User: The target is a ribonuclease H protein from Dendrobium catenatum.

Target sequence: MPTYLKLNADGSVGISFAGFGGIIRDNVGQVIVAYAGPLSPCKVIFAELMGLLKGLYICNNRGFLNIEIEVDALLLIQIIKNVDVFCPQFFYFIRKICMALPTLNYMINHVFRQGNACVDCLAKHGSRLEEDMEFGTDNLPHILKGFVNLDKIGLPYIRSG

Starting minibinder: NRREREERRRELEEERRELDIFIELLERMIRQLERQLEQVKRSDDDSEPSRAQITILEHAISHNKRELAAARRHRREIDAEIAAVSQ

Here is the predicted structure of the unmutated complex.
């Protein structure tokens, strides 16, 4: 009945590179769109914020109005609970996220790390790209198909608990 | 005092670097949307789905251009703050 899409996003930072990645899936785990892109070297929390921001902009750009956003606890704290106190240098970007959210019928849920393998792979892949890429089911890189399938297997067990 | 000014300047310079990354991301996104809009218009498809797609893309481009302008204004504010702290 409710046709909420699930948005997961992440950032990846190495010694000399950074990137972001994310995935929007339907309620049975089917990929609607995945995305990845490069960033100039930056802190990991900034890369994660950019991955989430990009995902929210894609939702608006494509008209995806019903979105369940799954984030880890640290990012949740920064977005919702501690914006004004703990991260003044990221304040501008956190506010942009908060301004983008009311354009959607959204829910924000905490996900523990086990649900992020696909997005971590996307973010690392993004750091190696020359420009942003969007993928559908027809052009999803083979390595990502494996991670998408693993996420589906793990998610049914979590759902029964 | 001097240590405080140097710490503030470094914080502002880091924020400026991050804001430049965000501005570049917005610029890339606008270019991609503009290419998508051009493709839909060139198809000369006057169907309801095609017109709806054009409306969605035009709204998205307009929204992101407003965001870009706001980010560029913030960028100029950061430059002014760096200049003030560096005196």
């Amino acid at each position: 009945m409710p046709t909420y899409l699930k948005l997961n996003a992440d950032g990846s930072v190495g010694i000399s590179f950074a990137g972001f990645g994310g995935i929007i899936r339907d309620n049975v785990g089917q990929v609607i769109v995945a995305y990845a892109g490069p960033l100039s070297p930056c802190k990991v929390i900034f890369a994660e914020l950019m991955g989430l921001l990009k995902g929210l902009y894609i939702c608006n750009n494509r008209g995806f109005l019903n979105i369940e956003i799954e984030v880890d606890a640290l990012l949740l704290i920064q977005i919702i609970k501690n914006v004004d106190v703990f991260c003044p240098q990221f304040f501008y970007f956190i506010r942009k996220i908060c301004m983008a959210l009311p354009t959607l019928n959204y829910m924000i849920n905490h996900v523990f790390r086990q649900g992020n393998a696909c997005v971590d792979c996307l973010a690392k892949h993004g750091s190696r790209l020359e420009e942003d890429m969007e993928f559908g089911t027809d052009n999803l890189p083979h390595i990502l198909k494996g991670f998408v399938n693993l996420d589906k297997i793990g998610l049914p067990y979590i759902r029964s608990g | 005092n001097r240590r405080e000014r140097e710490e503030r300047r470094r914080e502002l310079e880091e924020e400026r670097r991050e804001l430049d990354i965000f501005i570049e991301l917005l610029e890339r996104m606008i270019r991609q949307l503009e290419r998508q809009l051009e493709q839909v218009k060139r198809s000369d498809d006057d169907s309801e789905p095609s017109r709806a797609q054009i409306t969605i893309l035009e709204h998205a481009i307009s929204h992101n251009k407003r965001e870009l302008a706001a980010a560029r204004r913030h960028r100029r504010e950061i430059d002014a703050e760096i200049a003030a702290v560096s005196q």

Model: All structures and binding effects here are computed, not measured, and may be mistaken.

User: What does p.Glu14Arg + p.Ala60Val do to the binder?

Model: Glu14, in helix 1, forms a salt bridge with target Lys43, and Ala60, in helix 2, rests against target Asn61. Predicted affinity falls sharply, so the starting design remains the parent. No reliable binding arrangement emerges. Arginine may repel the lysine, but its effect cannot be separated from valine's.

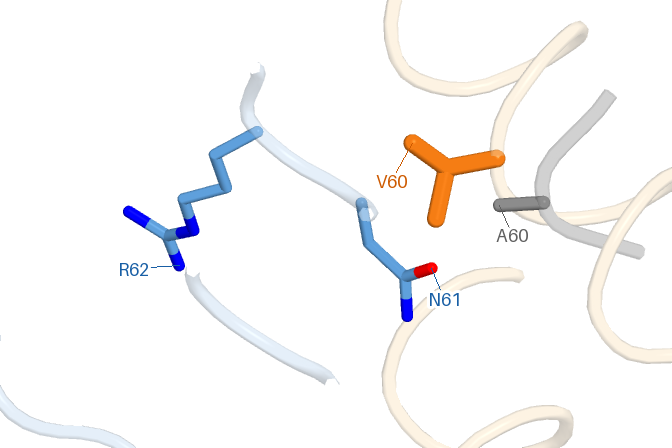
Binder p.Ala60Val beside target Asn61 and Arg62, with the old side chain gray, the new one orange and target residues blue. Here and below, any dashes link polar atoms that lie close in one sampled model; only those that persist from model to model count as bonds in the text.

User: What about p.Asn64Asp?

Model: Asn64, in helix 2, hydrogen-bonds to target Asn61. This variant is expected to be a much weaker binder. Aspartate instead hydrogen-bonds to target Tyr57 and pairs with target Lys96, while the binder shifts and helix 1 loses some packing against target Leu39 and Phe93. The new charge may pull the binder out of a better fit.

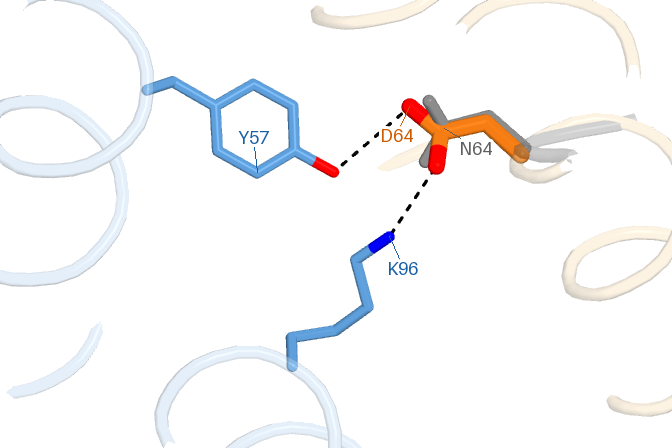
Binder p.Asn64Asp near target Tyr57 and Lys96, with the old binder overlaid on the new pose.

User: And p.His74Arg?

Model: His74, in helix 2, lies against target Tyr92. The mutation is predicted to be harmful. Arginine touches the same tyrosine, so the contacts do not explain the loss.

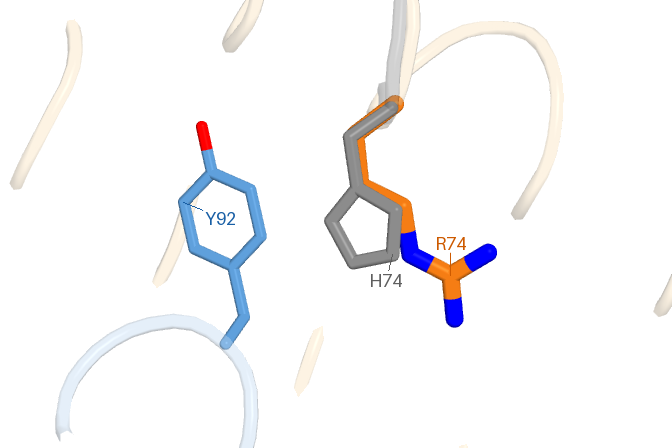
Binder p.His74Arg beside target Tyr92.

User: How does p.Leu25Glu + p.Leu33Trp + p.Glu67Asp + p.Ala71Thr fare?

Model: In helix 1, Leu25 meets target Phe20 and Leu33 meets target Asn61. In helix 2, Glu67 pairs with target Lys96 and Ala71 grazes target Tyr92. The variant underperforms badly in silico, with no dependable placement on the target. A charge at the hydrophobic Leu25 site is a plausible cause, though it is not isolated.

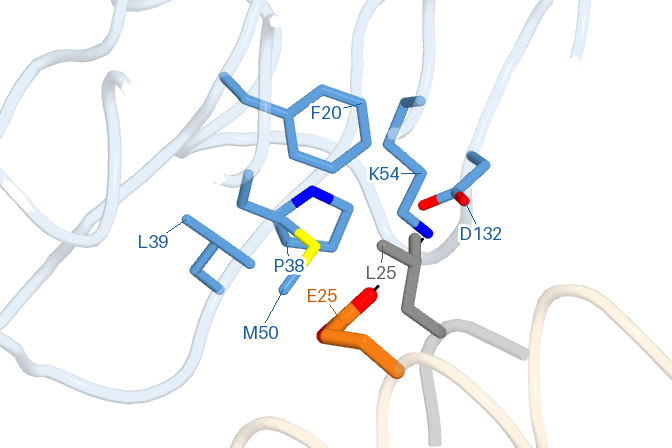
Binder p.Leu25Glu among target Phe20, Leu39, Met50 and Lys54.

User: What happens with p.Glu48Ala?

Model: Glu48, in helix 2, has no lasting contact with the target. The mutation is predicted to be harmless but brings no gain and is not kept. Alanine also makes no steady contact, which probably explains this.

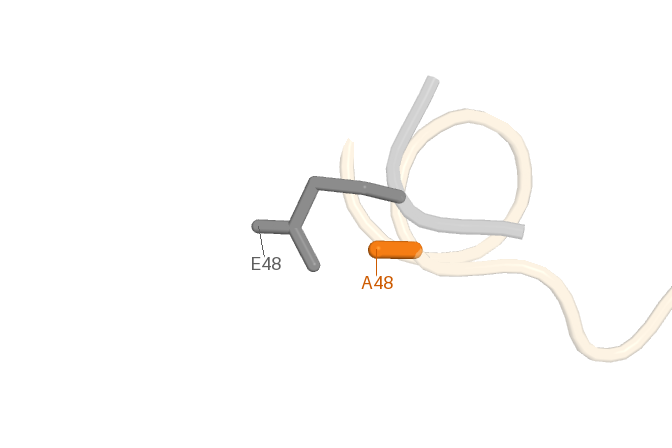
Binder p.Glu48Ala, with the old binder overlaid on the new pose and no target residue near enough to draw.

User: And p.Glu18Thr + p.Leu26Ala + p.Arg28His + p.Asn64Ser?

Model: In helix 1, Glu18 sits against target Phe46, Phe90 and Phe93, Leu26 touches target Tyr57, and Arg28 engages target Asp132 and the Pro38 backbone. Asn64 bonds to target Asn61. The set is predicted to destabilize the complex severely. No trustworthy pose remains, perhaps because several anchors change at once.

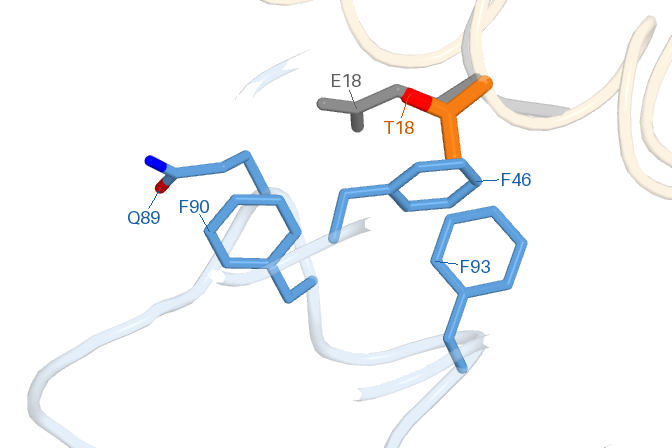
Binder p.Glu18Thr overlaid on the parent's pose, near target Phe46, Phe90 and Phe93.

User: What about p.Glu18Asn?

Model: This replaces the same glutamate beside target Phe46, Phe90 and Phe93. Predicted affinity rises, and the variant becomes the parent. Asn18 keeps the Phe46 and Phe93 contacts, while binder Glu14 gains target Gln89 and binder Leu26 leaves target Tyr57. A neutral amide probably costs less to bury among aromatic rings than a charged carboxylate.

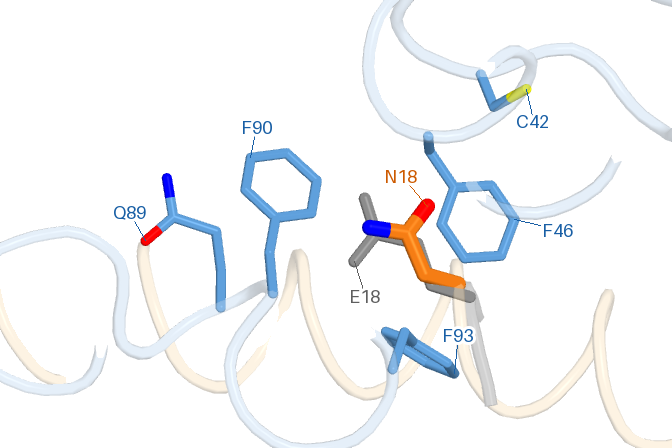
Binder p.Glu18Asn near target Phe46, Gln89, Phe90 and Phe93.

User: How about p.Glu14Trp?

Model: Glu14 touches target Gln89 and forms its salt bridge with target Lys43. The variant underperforms the new parent in silico. Tryptophan reaches both residues but cannot pair with the lysine's charge, suggesting that the salt bridge matters more than bulk.

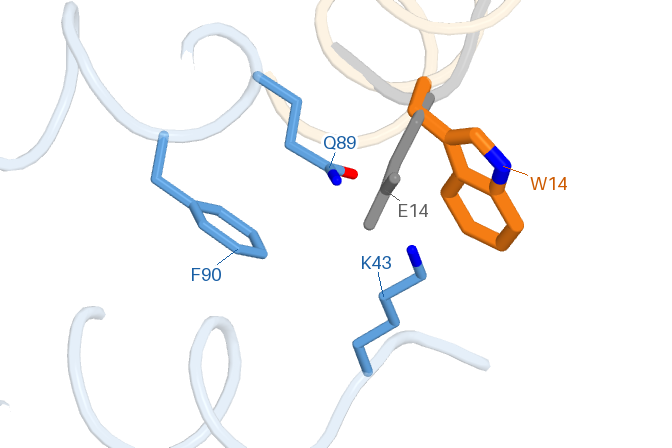
Binder p.Glu14Trp beside target Lys43, Gln89 and Phe90.

User: What does p.Ile56Phe + p.Ala70Ser do?

Model: Both sit in helix 2, where Ile56 brushes target Asn61 and Ala70 brushes target Tyr92. A weaker binder is expected. Phe56 settles against Asn61, and both Ser70 and the binder's Ala71 backbone hydrogen-bond to Tyr92. These added contacts leave the decline unexplained.

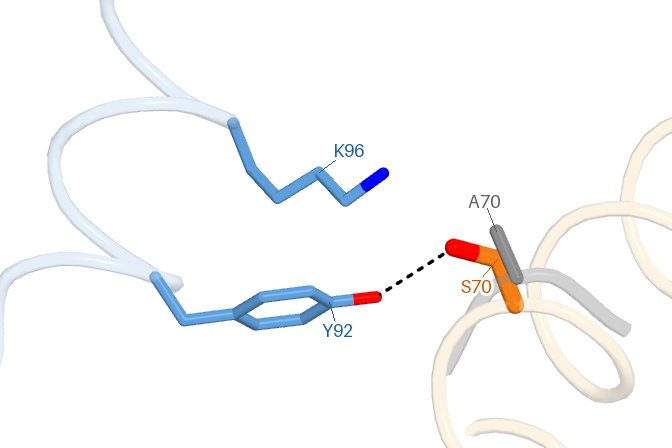
Binder p.Ala70Ser near target Tyr92 and Lys96.

User: And p.Arg8Ile + p.Ile21Phe + p.Gln32Arg + p.Glu67Ile?

Model: Along helix 1, Arg8 grazes target Pro88, Ile21 nestles against target Leu39, Ser40 and Phe46, and Gln32 bonds to the target's Asp132 backbone. Glu67 pairs with target Lys96. Predicted affinity falls steeply, and the binder cannot be placed reliably. Crowding at position 21 and the lost salt bridge could both contribute.

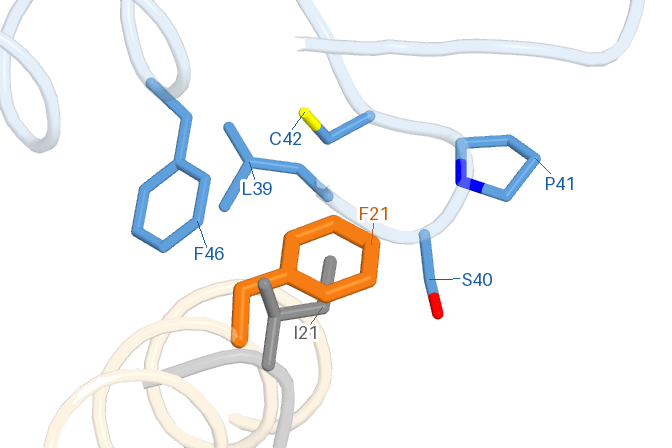
Binder p.Ile21Phe overlaid on the parent's pose, near target Leu39, Ser40 and Phe46.

User: What about p.Glu11Tyr?

Model: Glu11, in helix 1, rests on target Pro88. Predicted affinity is essentially unchanged, and the parent stays. Tyrosine spreads across target Phe86, Pro88 and Gln89, but extra packing here seems to be worth little.

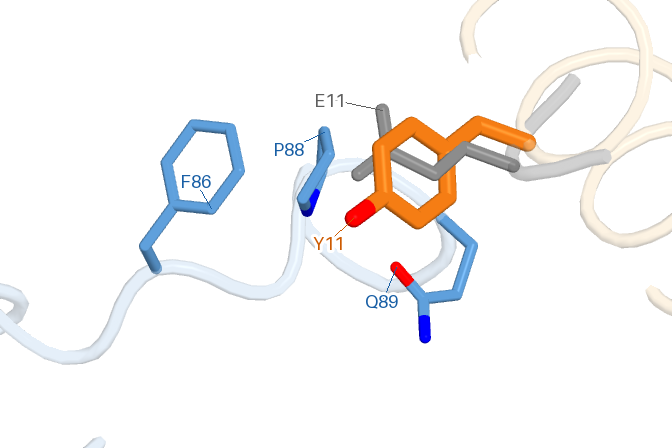
Binder p.Glu11Tyr beside target Phe86, Pro88 and Gln89.

User: And p.Glu11Arg?

Model: The starting contact is again target Pro88. This mutation is predicted to be neutral and is not carried forward. Arginine keeps that contact despite the reversed charge, suggesting a tolerant position.

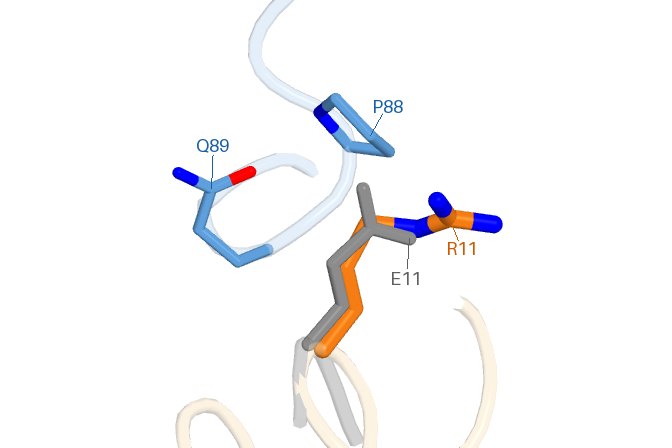
Binder p.Glu11Arg beside target Pro88 and Gln89.

User: How does p.Glu11His + p.Glu14Leu + p.Leu19Val + p.Glu67Phe fare?

Model: Glu11 touches target Pro88, Glu14 and Glu67 pair with target Lys43 and Lys96 respectively, and Leu19, in helix 1, lies against target Tyr92 and Phe93. The combination is predicted to be very harmful. His11 loses steady contact, Leu14 only skims target Gln89, and Val19 hardly reaches Phe93. Phe67 and binder Leu26 meet target Tyr57, but probably cannot make up for the missing salt bridges and Leu19 packing.

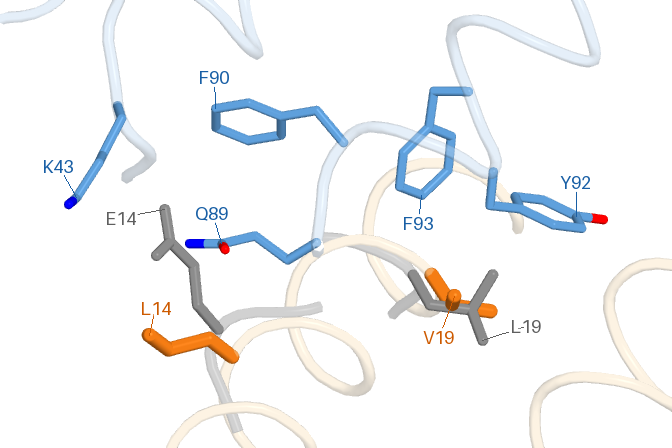
Binder p.Glu14Leu + p.Leu19Val near target Lys43, Gln89, Tyr92 and Phe93.

User: What about p.Asn18Asp + p.Ile21Val + p.Asn64Asp + p.Glu67Asp?

Model: Asn18 touches target Phe46 and Phe93, and Ile21 touches target Leu39, Ser40 and Phe46. In this parent Asn64 grazes target Tyr57, while Glu67 pairs with target Lys96. The variant is expected to bind far more weakly. The binder shifts, with Val21 meeting target Cys42 and the aspartates forming salt bridges to target Lys43, Arg95 and Lys96. Binder Leu19 loses target Phe93, and binder Phe22 loses target Met50. As with p.Asn64Asp alone, new charge pairs may come at the expense of hydrophobic fit.

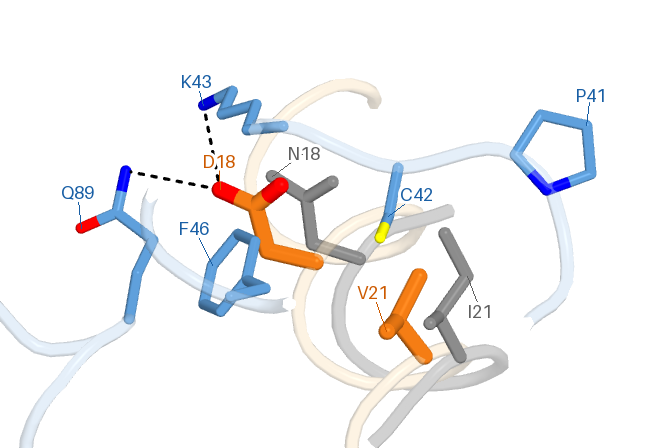
Binder p.Asn18Asp + p.Ile21Val near target Cys42, Lys43 and Phe46, with the old binder overlaid on the new pose.

User: And p.Ile56Arg + p.Ala71Thr?

Model: Ile56 and Ala71 make only glancing contact with target Asn61 and Tyr92, respectively. The variant outperforms the parent in silico and replaces it. Arg56 still only brushes Asn61, whereas Thr71 presses against Tyr92 and hydrogen-bonds to it through both side chain and backbone. That points to threonine, though neither mutation is tested alone.

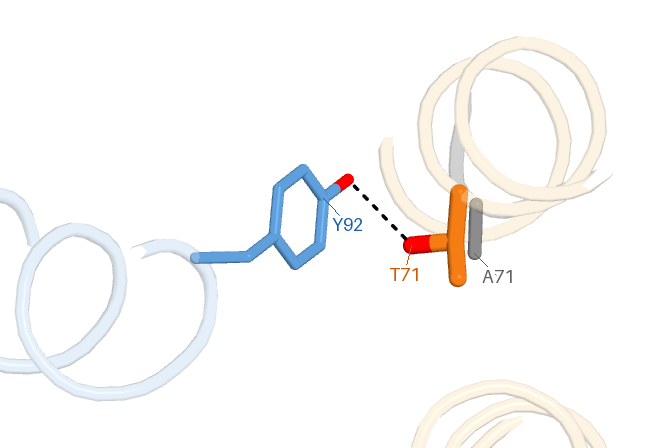
Binder p.Ala71Thr beside target Tyr92.

User: What does p.Leu33Trp + p.Gln53Tyr + p.Ala60Ser + p.Ala70Glu do?

Model: Leu33 and Ala60 now scarcely reach target Asn61, Ala70 grazes target Tyr92, and Gln53, in helix 2, has no steady partner. The set is predicted to stabilize the complex and becomes the parent. Trp33 and Ser60 close around Asn61, with serine adding a hydrogen bond. Glu70 pairs with target Lys96, while Tyr53 stays free. Binder Arg56 and Asn64 also settle against target Asn61 and Tyr57, respectively. Closer packing and the new salt bridge may share the credit.

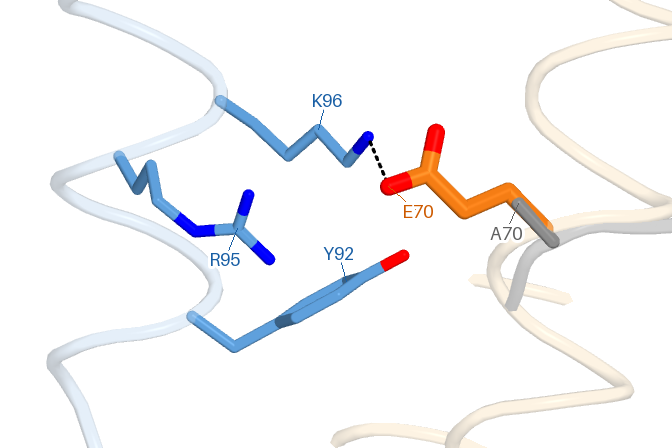
Binder p.Ala70Glu near target Tyr92, Arg95 and Lys96.

User: How about p.Arg56His + p.Glu70Gln?

Model: Arg56 lies along target Asn61 and Arg62, bonding to the Asn61 backbone, and Glu70 pairs with target Lys96. Predicted affinity falls a long way. His56 keeps only the Asn61 packing, and Gln70 trades the salt bridge for a hydrogen bond. Arginine's reach, glutamate's charge or both probably matter.

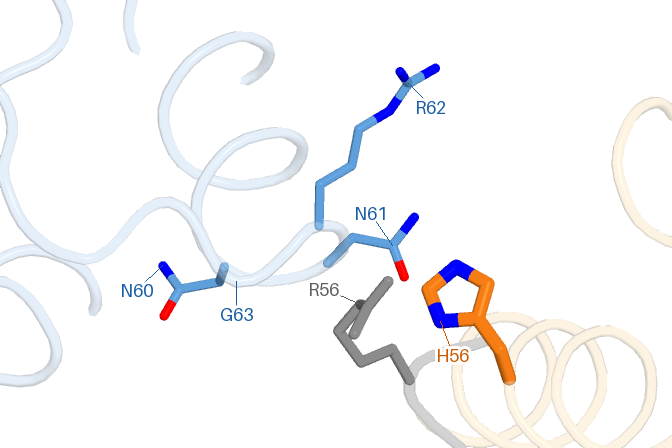
Binder p.Arg56His near target Asn60, Asn61, Arg62 and Gly63.

User: Which design is best overall, and what does this target want?

Model: The best carries p.Glu18Asn + p.Leu33Trp + p.Gln53Tyr + p.Ile56Arg + p.Ala60Ser + p.Ala70Glu + p.Ala71Thr. It is expected to be a much stronger binder than the start, with a confidently modelled interface.

Final sequence: NRREREERRRELEEERRNLDIFIELLERMIRQWERQLEQVKRSDDDSEPSRAYITRLEHSISHNKRELAETRRHRREIDAEIAAVSQ

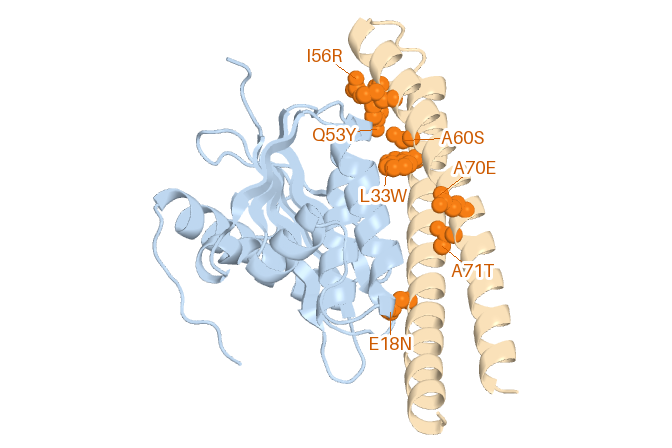
The final complex, with the target pale blue, the binder pale orange and mutated side chains as orange spheres.

The predictions favor a hydrophobic face on binder helix 1: Leu19, Ile21, Phe22, Leu25 and Met29 cover target Phe20, Phe46, Met50, Tyr57, Tyr92 and Phe93, although Phe22 and Met29 are never varied. Beside that face, neutral asparagine suits binder position 18 better than glutamate.

Around this core, they favor acidic side chains at binder position 14 for target Lys43, and at 67 and 70 for target Lys96, with binder Arg28 facing target Asp132. Binder Thr71 and His74 hold target Tyr92, while bulky Trp33, long Arg56 and small, polar Ser60 surround target Asn61. Much of this rests on combined mutations.

They disfavor aspartate at binder position 64, arginine at 74, removing the salt bridges to the lysines, and combinations that resize or charge the hydrophobic core. Binder positions 11 and 48 tolerate the changes tried, and added contacts alone do not ensure higher predicted affinity.